Scientist: The target is the surface-adhesin protein from Pasteurella: MKKWGFMMISMFGLVACNAPVPVEKPQPPEIVLTLPTLIESGFVRLEQNPNQFIDAQRVKKDPLNPNQVHFDVVENFEKAVYAYPEQPERYAKSLRQVYFVNCESHGLALVSATYHADFWGKGEASPTQIQHLSLAKHYMHSPHKILGQVICKGIYRN

The starting design is a minibinder of 66 residues: MYLDDIDESNPEDALRKLAEFAREILAENGVEVSLEEVEEVLKKIPGDSLLEKATQIVEYKVKEAQ

Where do they meet?

Colleague: Every structure and binding effect here is computed by a structure prediction model, with none measured in a laboratory. The binder's first helix lays Phe21 and Ile25 against a target helix around Val150 and Lys153, while its Glu24 and Glu28 form salt bridges with that lysine. Its third helix meets target Leu46, Glu47, Ile54 and Ile146, and its N-terminal loop runs past target Gly154, Tyr156 and Arg157.

Scientist: With the starting design as the current lead, what does Phe21Tyr do?

Colleague: Binder Phe21 rests on target Val150, Lys153 and Gly154. With tyrosine, predicted binding is reduced, and the binder cannot be placed reliably. The added hydroxyl may be hard to bury there.

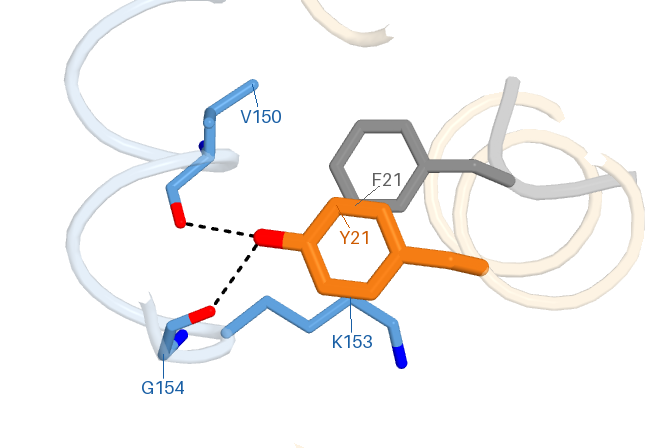
Phe21Tyr beside target Val150, Lys153 and Gly154, with the old side chain gray, the new one orange and target residues blue. Each close-up shows one of several predicted models, with close polar atoms joined by dashes; the text goes by what most predictions agree on, which may be fewer bonds.

Scientist: How about Glu24Trp?

Colleague: Glu24, in the binder's first helix, lies against target Lys153 and pairs with its charge. The predicted effect is strongly negative. No dependable binding arrangement emerges, perhaps because a bulky ring replaces a complementary charge.

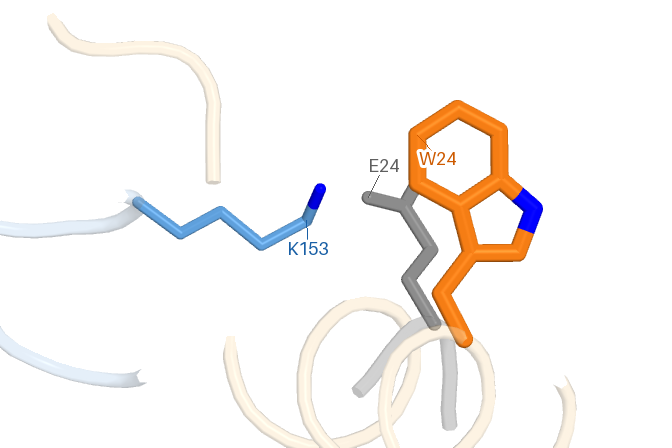
Glu24Trp laid onto the earlier design's pose, with target Lys153.

Scientist: What happens with Asp48Ser/Leu51Phe/Thr55Ser?

Colleague: In the binder's third helix, Leu51 contacts target Leu46 and Ile54, and Thr55 grazes target Ile146, Leu147 and Val150. Binder Asp48, in a loop, just reaches target Arg45. Predicted binding is reduced, and the candidate's placement is uncertain. Phenylalanine might fit poorly, but the three changes cannot be separated.

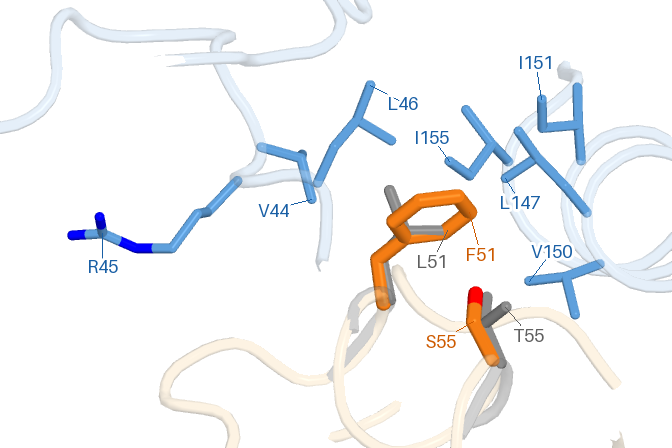
Leu51Phe/Thr55Ser laid onto the earlier pose, with target Val44, Arg45, Leu46, Leu147, Val150, Ile151 and Ile155.

Scientist: And Phe21Ala?

Colleague: This removes the ring that covers target Val150, Lys153 and Gly154. The predicted effect is negative, with no trustworthy model of the complex. A methyl group is probably too small to cover that patch.

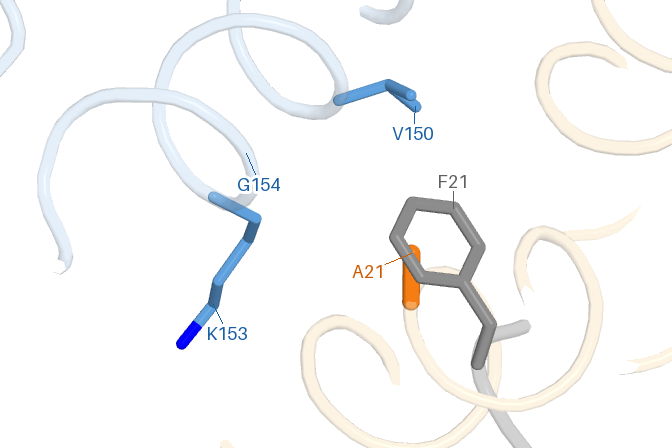
Phe21Ala with target Val150, Lys153 and Gly154.

Scientist: What does Leu3Thr do in the N-terminal loop?

Colleague: Binder Leu3 sits against target Gly154, and their backbones share a hydrogen bond. Predicted binding is reduced, and the docking becomes uncertain. Threonine could make the same backbone bond, so its shorter, beta-branched side chain may instead disturb packing or loop shape.

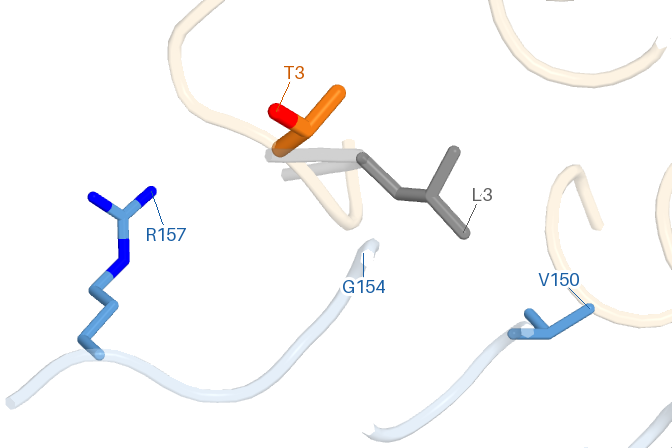
Leu3Thr laid onto the earlier pose, with target Val150, Gly154 and Arg157.

Scientist: How does Asp5Phe/Glu24Gln/Ala54Ile fare?

Colleague: Binder Asp5 and Glu24 form salt bridges with target Arg157 and Lys153, respectively, while Ala54 in the third helix brushes target Val150. Together the changes have a negative predicted effect and leave no reliable pose. Lost charges or crowding by isoleucine could be responsible.

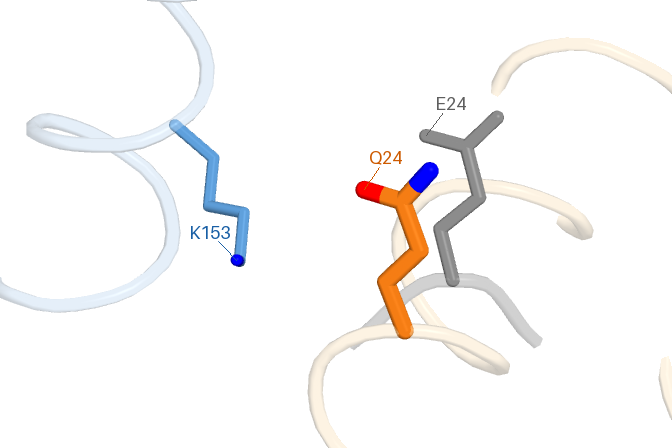
Glu24Gln with target Lys153.

Scientist: What about Asp5Gln?

Colleague: It replaces the loop aspartate paired with target Arg157. Predicted binding is essentially unchanged, so the starting design remains the current lead. Glutamine makes only glancing contact with the arginine, suggesting that this salt bridge is dispensable.

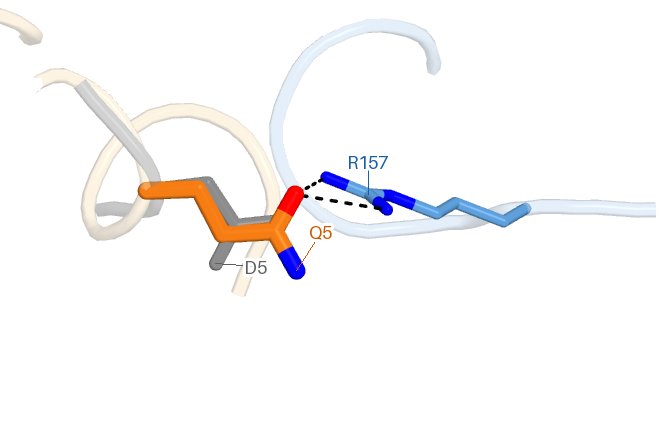
Asp5Gln with target Arg157, the old binder laid onto the new pose.

Scientist: What comes of Gln56Lys/Glu59Phe/Lys63Arg?

Colleague: All three lie in the binder's third helix. Gln56 touches and hydrogen-bonds to target Glu47, Glu59 rests on target Ile146, and Lys63 has no consistent partner. Predicted binding is greatly improved, and this candidate becomes the current lead.

The binder shifts. Its Phe59 meets target Val44, Leu46, Ile146 and Leu147, its Lys56 lies on target Val44, and its Arg63 hydrogen-bonds to the backbone of target Leu46. Binder Glu28, Asn29 and Asp48 gain hydrogen bonds to target Gln149, Lys145 and Ser41, respectively, while binder Val58 loosens from target Ile146. An aromatic ring plausibly suits that hydrophobic cluster better than a carboxylate, though no change is isolated here.

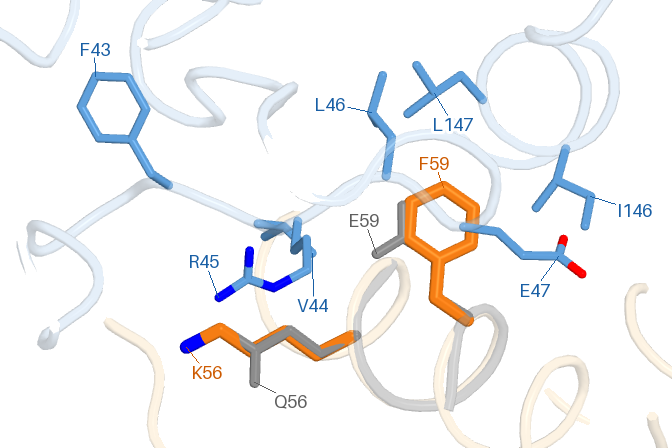
Gln56Lys/Glu59Phe with target Val44, Leu46, Glu47, Ile146 and Leu147, the old binder laid onto the new pose.

Scientist: On that background, what does Phe21Asp do?

Colleague: Binder Phe21 still covers target Val150, Lys153 and Gly154. Predicted binding is sharply reduced, and no pose is convincing. Despite the nearby lysine, a charge is probably costly to bury. Taken with tyrosine and alanine, this suggests a need for a large, nonpolar side chain.

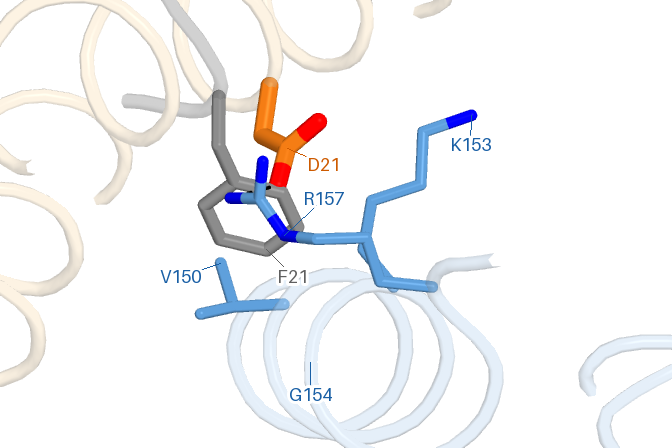
Phe21Asp with target Val150, Lys153, Gly154 and Arg157.

Scientist: And Tyr2Phe/Glu24Asp/Val58Ser?

Colleague: Binder Tyr2 lies against target Tyr156 and Arg157, binder Glu24 pairs with target Lys153, and binder Val58 skims target Ile146 and Val150. The predicted effect is strongly negative. Phe2 keeps those partners and adds target Gly154, Ser58 stays in marginal contact, and Asp24 has no steady partner. The shorter acid may fall short of the lysine, but its share of the loss is unknown.

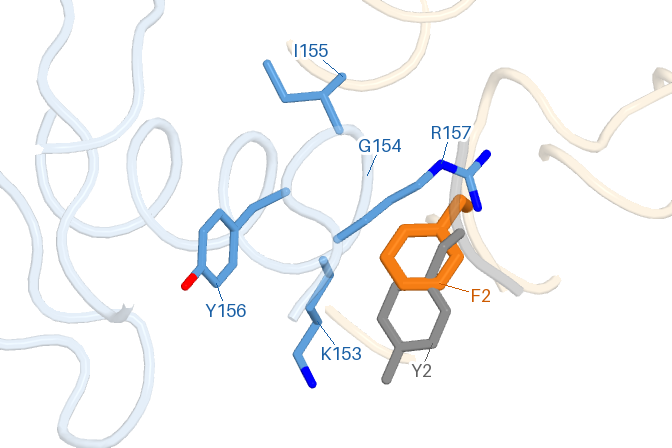
Tyr2Phe with target Lys153, Gly154, Ile155, Tyr156 and Arg157.

Scientist: What about Tyr2Phe alone?

Colleague: Only the hydroxyl is removed from the loop residue touching target Tyr156 and Arg157. Predicted binding is improved, and the change joins the current lead. The ring keeps both partners, while binder Glu24 and Phe59 lose packing against target Lys153 and Val44, respectively, so the contacts don't explain the gain. The previous candidate's loss probably involved Glu24Asp, Val58Ser or both.

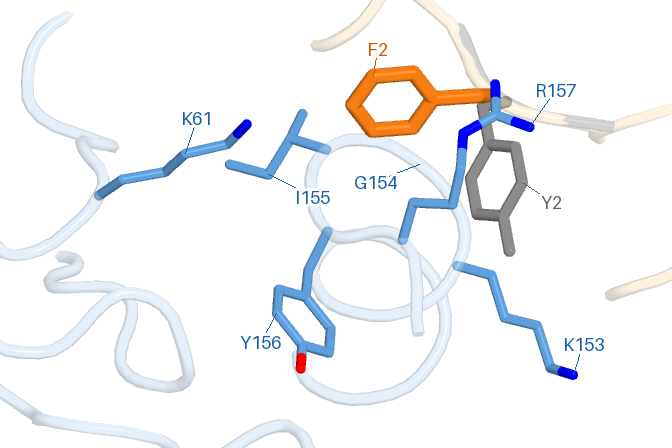
Tyr2Phe with target Lys61 and Lys153 through Arg157.

Scientist: How does Phe2Tyr/Leu50Pro/Phe59Glu compare?

Colleague: Binder Phe2 contacts target Tyr156 and Arg157, Leu50 in the third helix has no regular partner, and binder Phe59 meets target Leu46, Glu47, Ile146 and Leu147. Predicted binding is much reduced. Tyr2 keeps only Arg157, and Glu59 keeps only Ile146 while adding a hydrogen bond to target Gln48. Binder Glu24 and Val58 regain some packing. Lost hydrophobic coverage is a likely cause, although Pro50, still without a partner, could also disturb its helix.

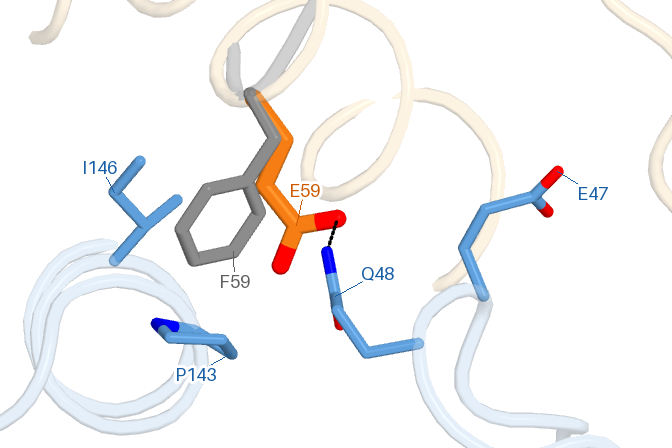
Phe59Glu with target Glu47, Gln48, Pro143 and Ile146, the old binder laid onto the new pose.

Scientist: And Phe2Tyr/Phe59Glu/Arg63Lys?

Colleague: Both phenylalanines start with those same partners, and binder Arg63 lightly touches target Arg45, Leu46 and Glu47. The predicted effect is large and negative. Tyr2 retains its contacts, Glu59 holds only target Ile146, and Lys63 has no lasting contact. Binder Val58 regains target Ile146, but binder Glu52 loses target Gly42 and Ala56. Both candidates with Phe59Glu point to that ring's importance, though both also restore Tyr2.

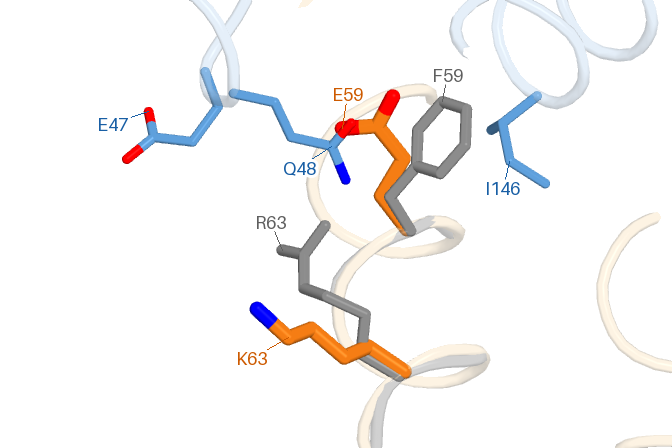
Phe59Glu/Arg63Lys with target Glu47, Gln48 and Ile146, the old binder laid onto the new pose.

Scientist: What does Phe2Lys do?

Colleague: It replaces the ring beside target Tyr156 and Arg157. The predicted effect is about neutral, and the current lead keeps Phe2. Lysine lies against target Tyr156 and hydrogen-bonds to the target backbone at Cys152 and Tyr156, which may make up for the ring.

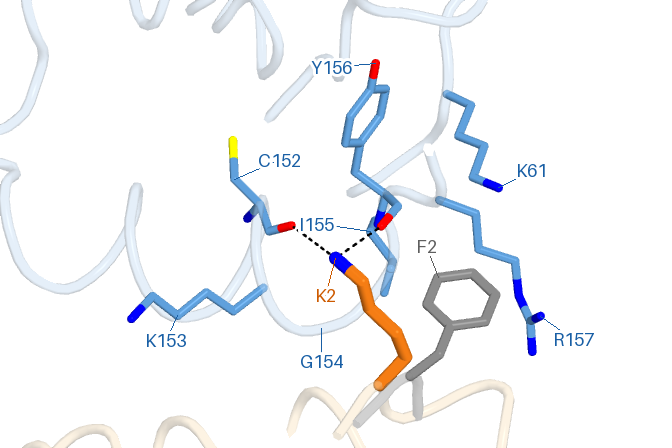
Phe2Lys with target Lys61 and Cys152 through Arg157.

Scientist: How about Glu52Asn?

Colleague: From the binder's third helix, Glu52 contacts target Gly42 and Ala56 and hydrogen-bonds to the glycine's backbone. Predicted binding is greatly reduced. Asparagine retains only Ala56, while binder Val58 gains contact with target Ile146. The shorter, neutral side chain probably cannot reproduce that backbone bond.

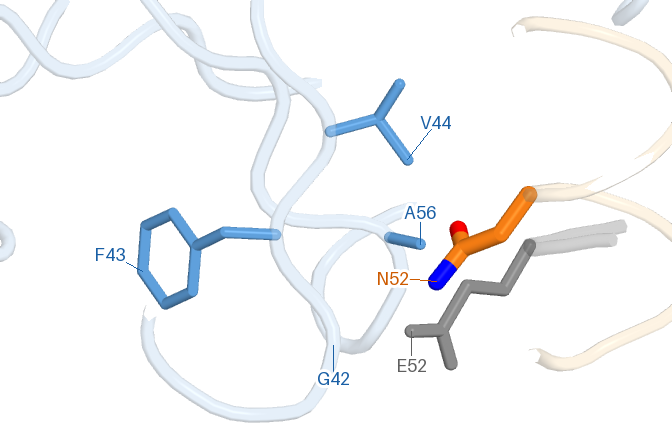
Glu52Asn with target Gly42, Phe43, Val44 and Ala56.

Scientist: What happens with Thr55Leu?

Colleague: Thr55, in the same helix, rests on target Val44. The predicted effect is positive, making this candidate the current lead. Leucine reaches target Val44, Ile54 and Val150. Binder Leu51, Val58 and Arg63 gain packing against target Ile155, Val150 and Arg45, respectively, although binder Asp48 loses its bond to target Ser41. The longer nonpolar side chain seems to fill space between the target's strands and helix.

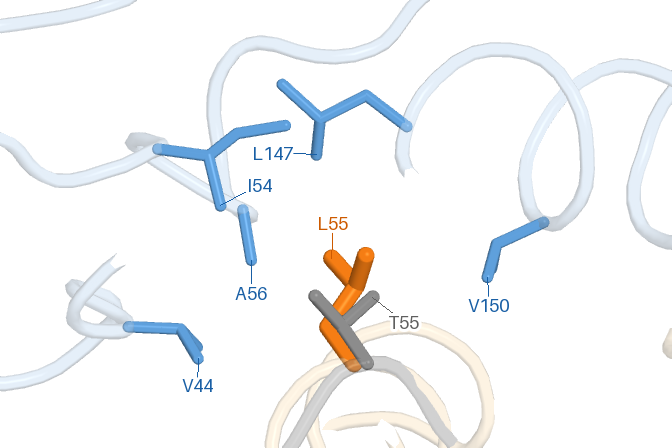
Thr55Leu with target Val44, Ile54, Ala56, Leu147 and Val150.

Scientist: And Ile25Trp?

Colleague: Ile25, in the binder's first helix, nestles against target Gln149, Val150 and Lys153. Predicted binding is severely reduced, and the binder has no well-defined placement. Tryptophan is probably too bulky for the space between the helices.

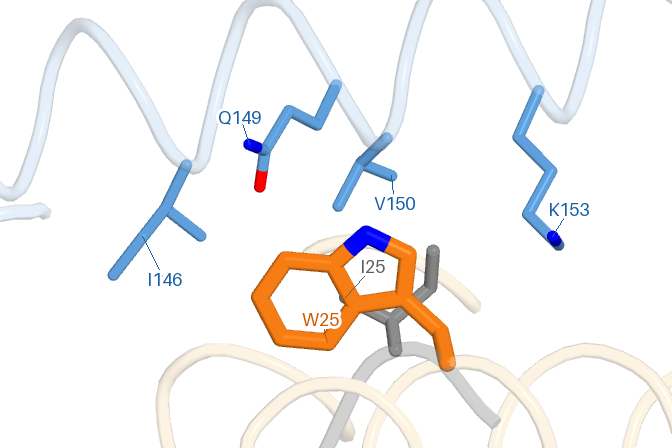
Ile25Trp with target Ile146, Gln149, Val150 and Lys153.

Scientist: What about Phe2Gln?

Colleague: In the current lead, Phe2 only brushes target Lys153, Gly154 and Arg157. Predicted binding is about the same, so the change is not kept. Glutamine hydrogen-bonds to the backbone of target Tyr156 and both touches and hydrogen-bonds to target Arg157, while binder Ile25 loses packing against target Lys153. As with lysine, polar contacts appear able to stand in for the ring.

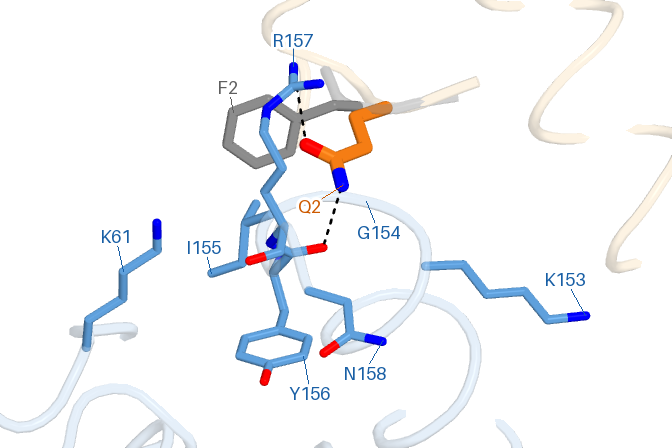
Phe2Gln with target Lys61 and Lys153 through Asn158.

Scientist: How does Asp4Pro fare?

Colleague: Binder Asp4, in the N-terminal loop, now just grazes target Gly154. Predicted binding is effectively unchanged, and the current lead stands. Proline touches that glycine just as lightly. Binder Phe2, Glu24 and Glu28 gain contacts, while binder Leu51 and Val58 lose some and binder Glu52 loses its hydrogen bond to target Gly42. These shifts may cancel, which also suggests that this bond alone may not explain Glu52Asn.

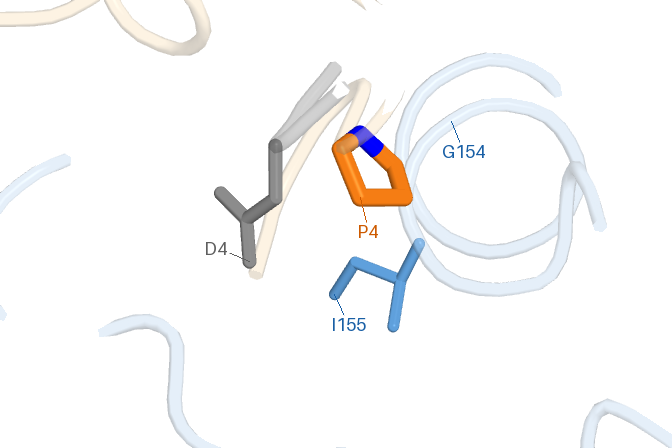
Asp4Pro with target Gly154 and Ile155.

Scientist: Which design is best overall?

Colleague: It carries Tyr2Phe/Thr55Leu/Gln56Lys/Glu59Phe/Lys63Arg, and its predicted binding is greatly improved over the start, with a confidently modelled interface. Its sequence is: MFLDDIDESNPEDALRKLAEFAREILAENGVEVSLEEVEEVLKKIPGDSLLEKALKIVFYKVREAQ

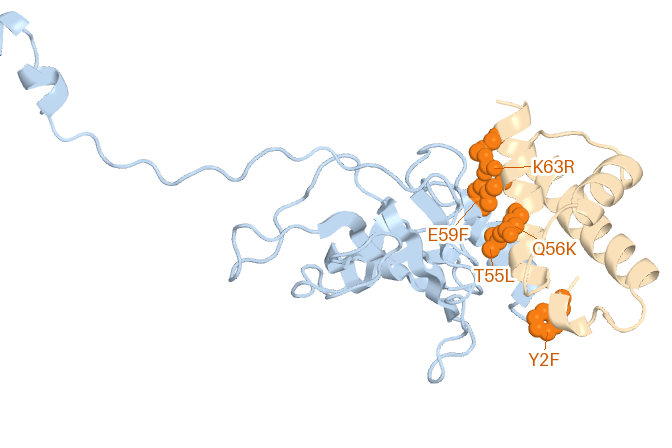
The whole final complex, with the target pale blue, the binder pale orange and side chains that differ from the start as orange spheres.

Scientist: So what does this target want from a binder?

Colleague: The predictions favor hydrophobic coverage from two binder helices. In the first, Phe21 and Ile25 fit against target Val150 and Lys153. In the third, Leu55 spans target Val44, Ile54 and Val150, and Phe59 covers target Val44, Leu46, Ile146 and Leu147, with binder Leu51, Val58 and Val62 extending the surface. The benefit of Leu55 is isolated, whereas Phe59 shares its credit with Lys56 and Arg63.

Around that core, they favor polar side chains with reach: Glu52 toward target Gly42, Glu28 toward target Gln149 and Lys153, and Arg63 toward the backbone of target Arg45. Binder Glu24 is best retained, as is Leu3 against target Gly154. Other loop positions are more tolerant, accepting phenylalanine, lysine or glutamine at 2, proline at 4 and glutamine at 5. The predictions argue against small or polar residues at binder position 21, tryptophan at 24 or 25, threonine at 3, asparagine at 52 and, probably, an acid at 59.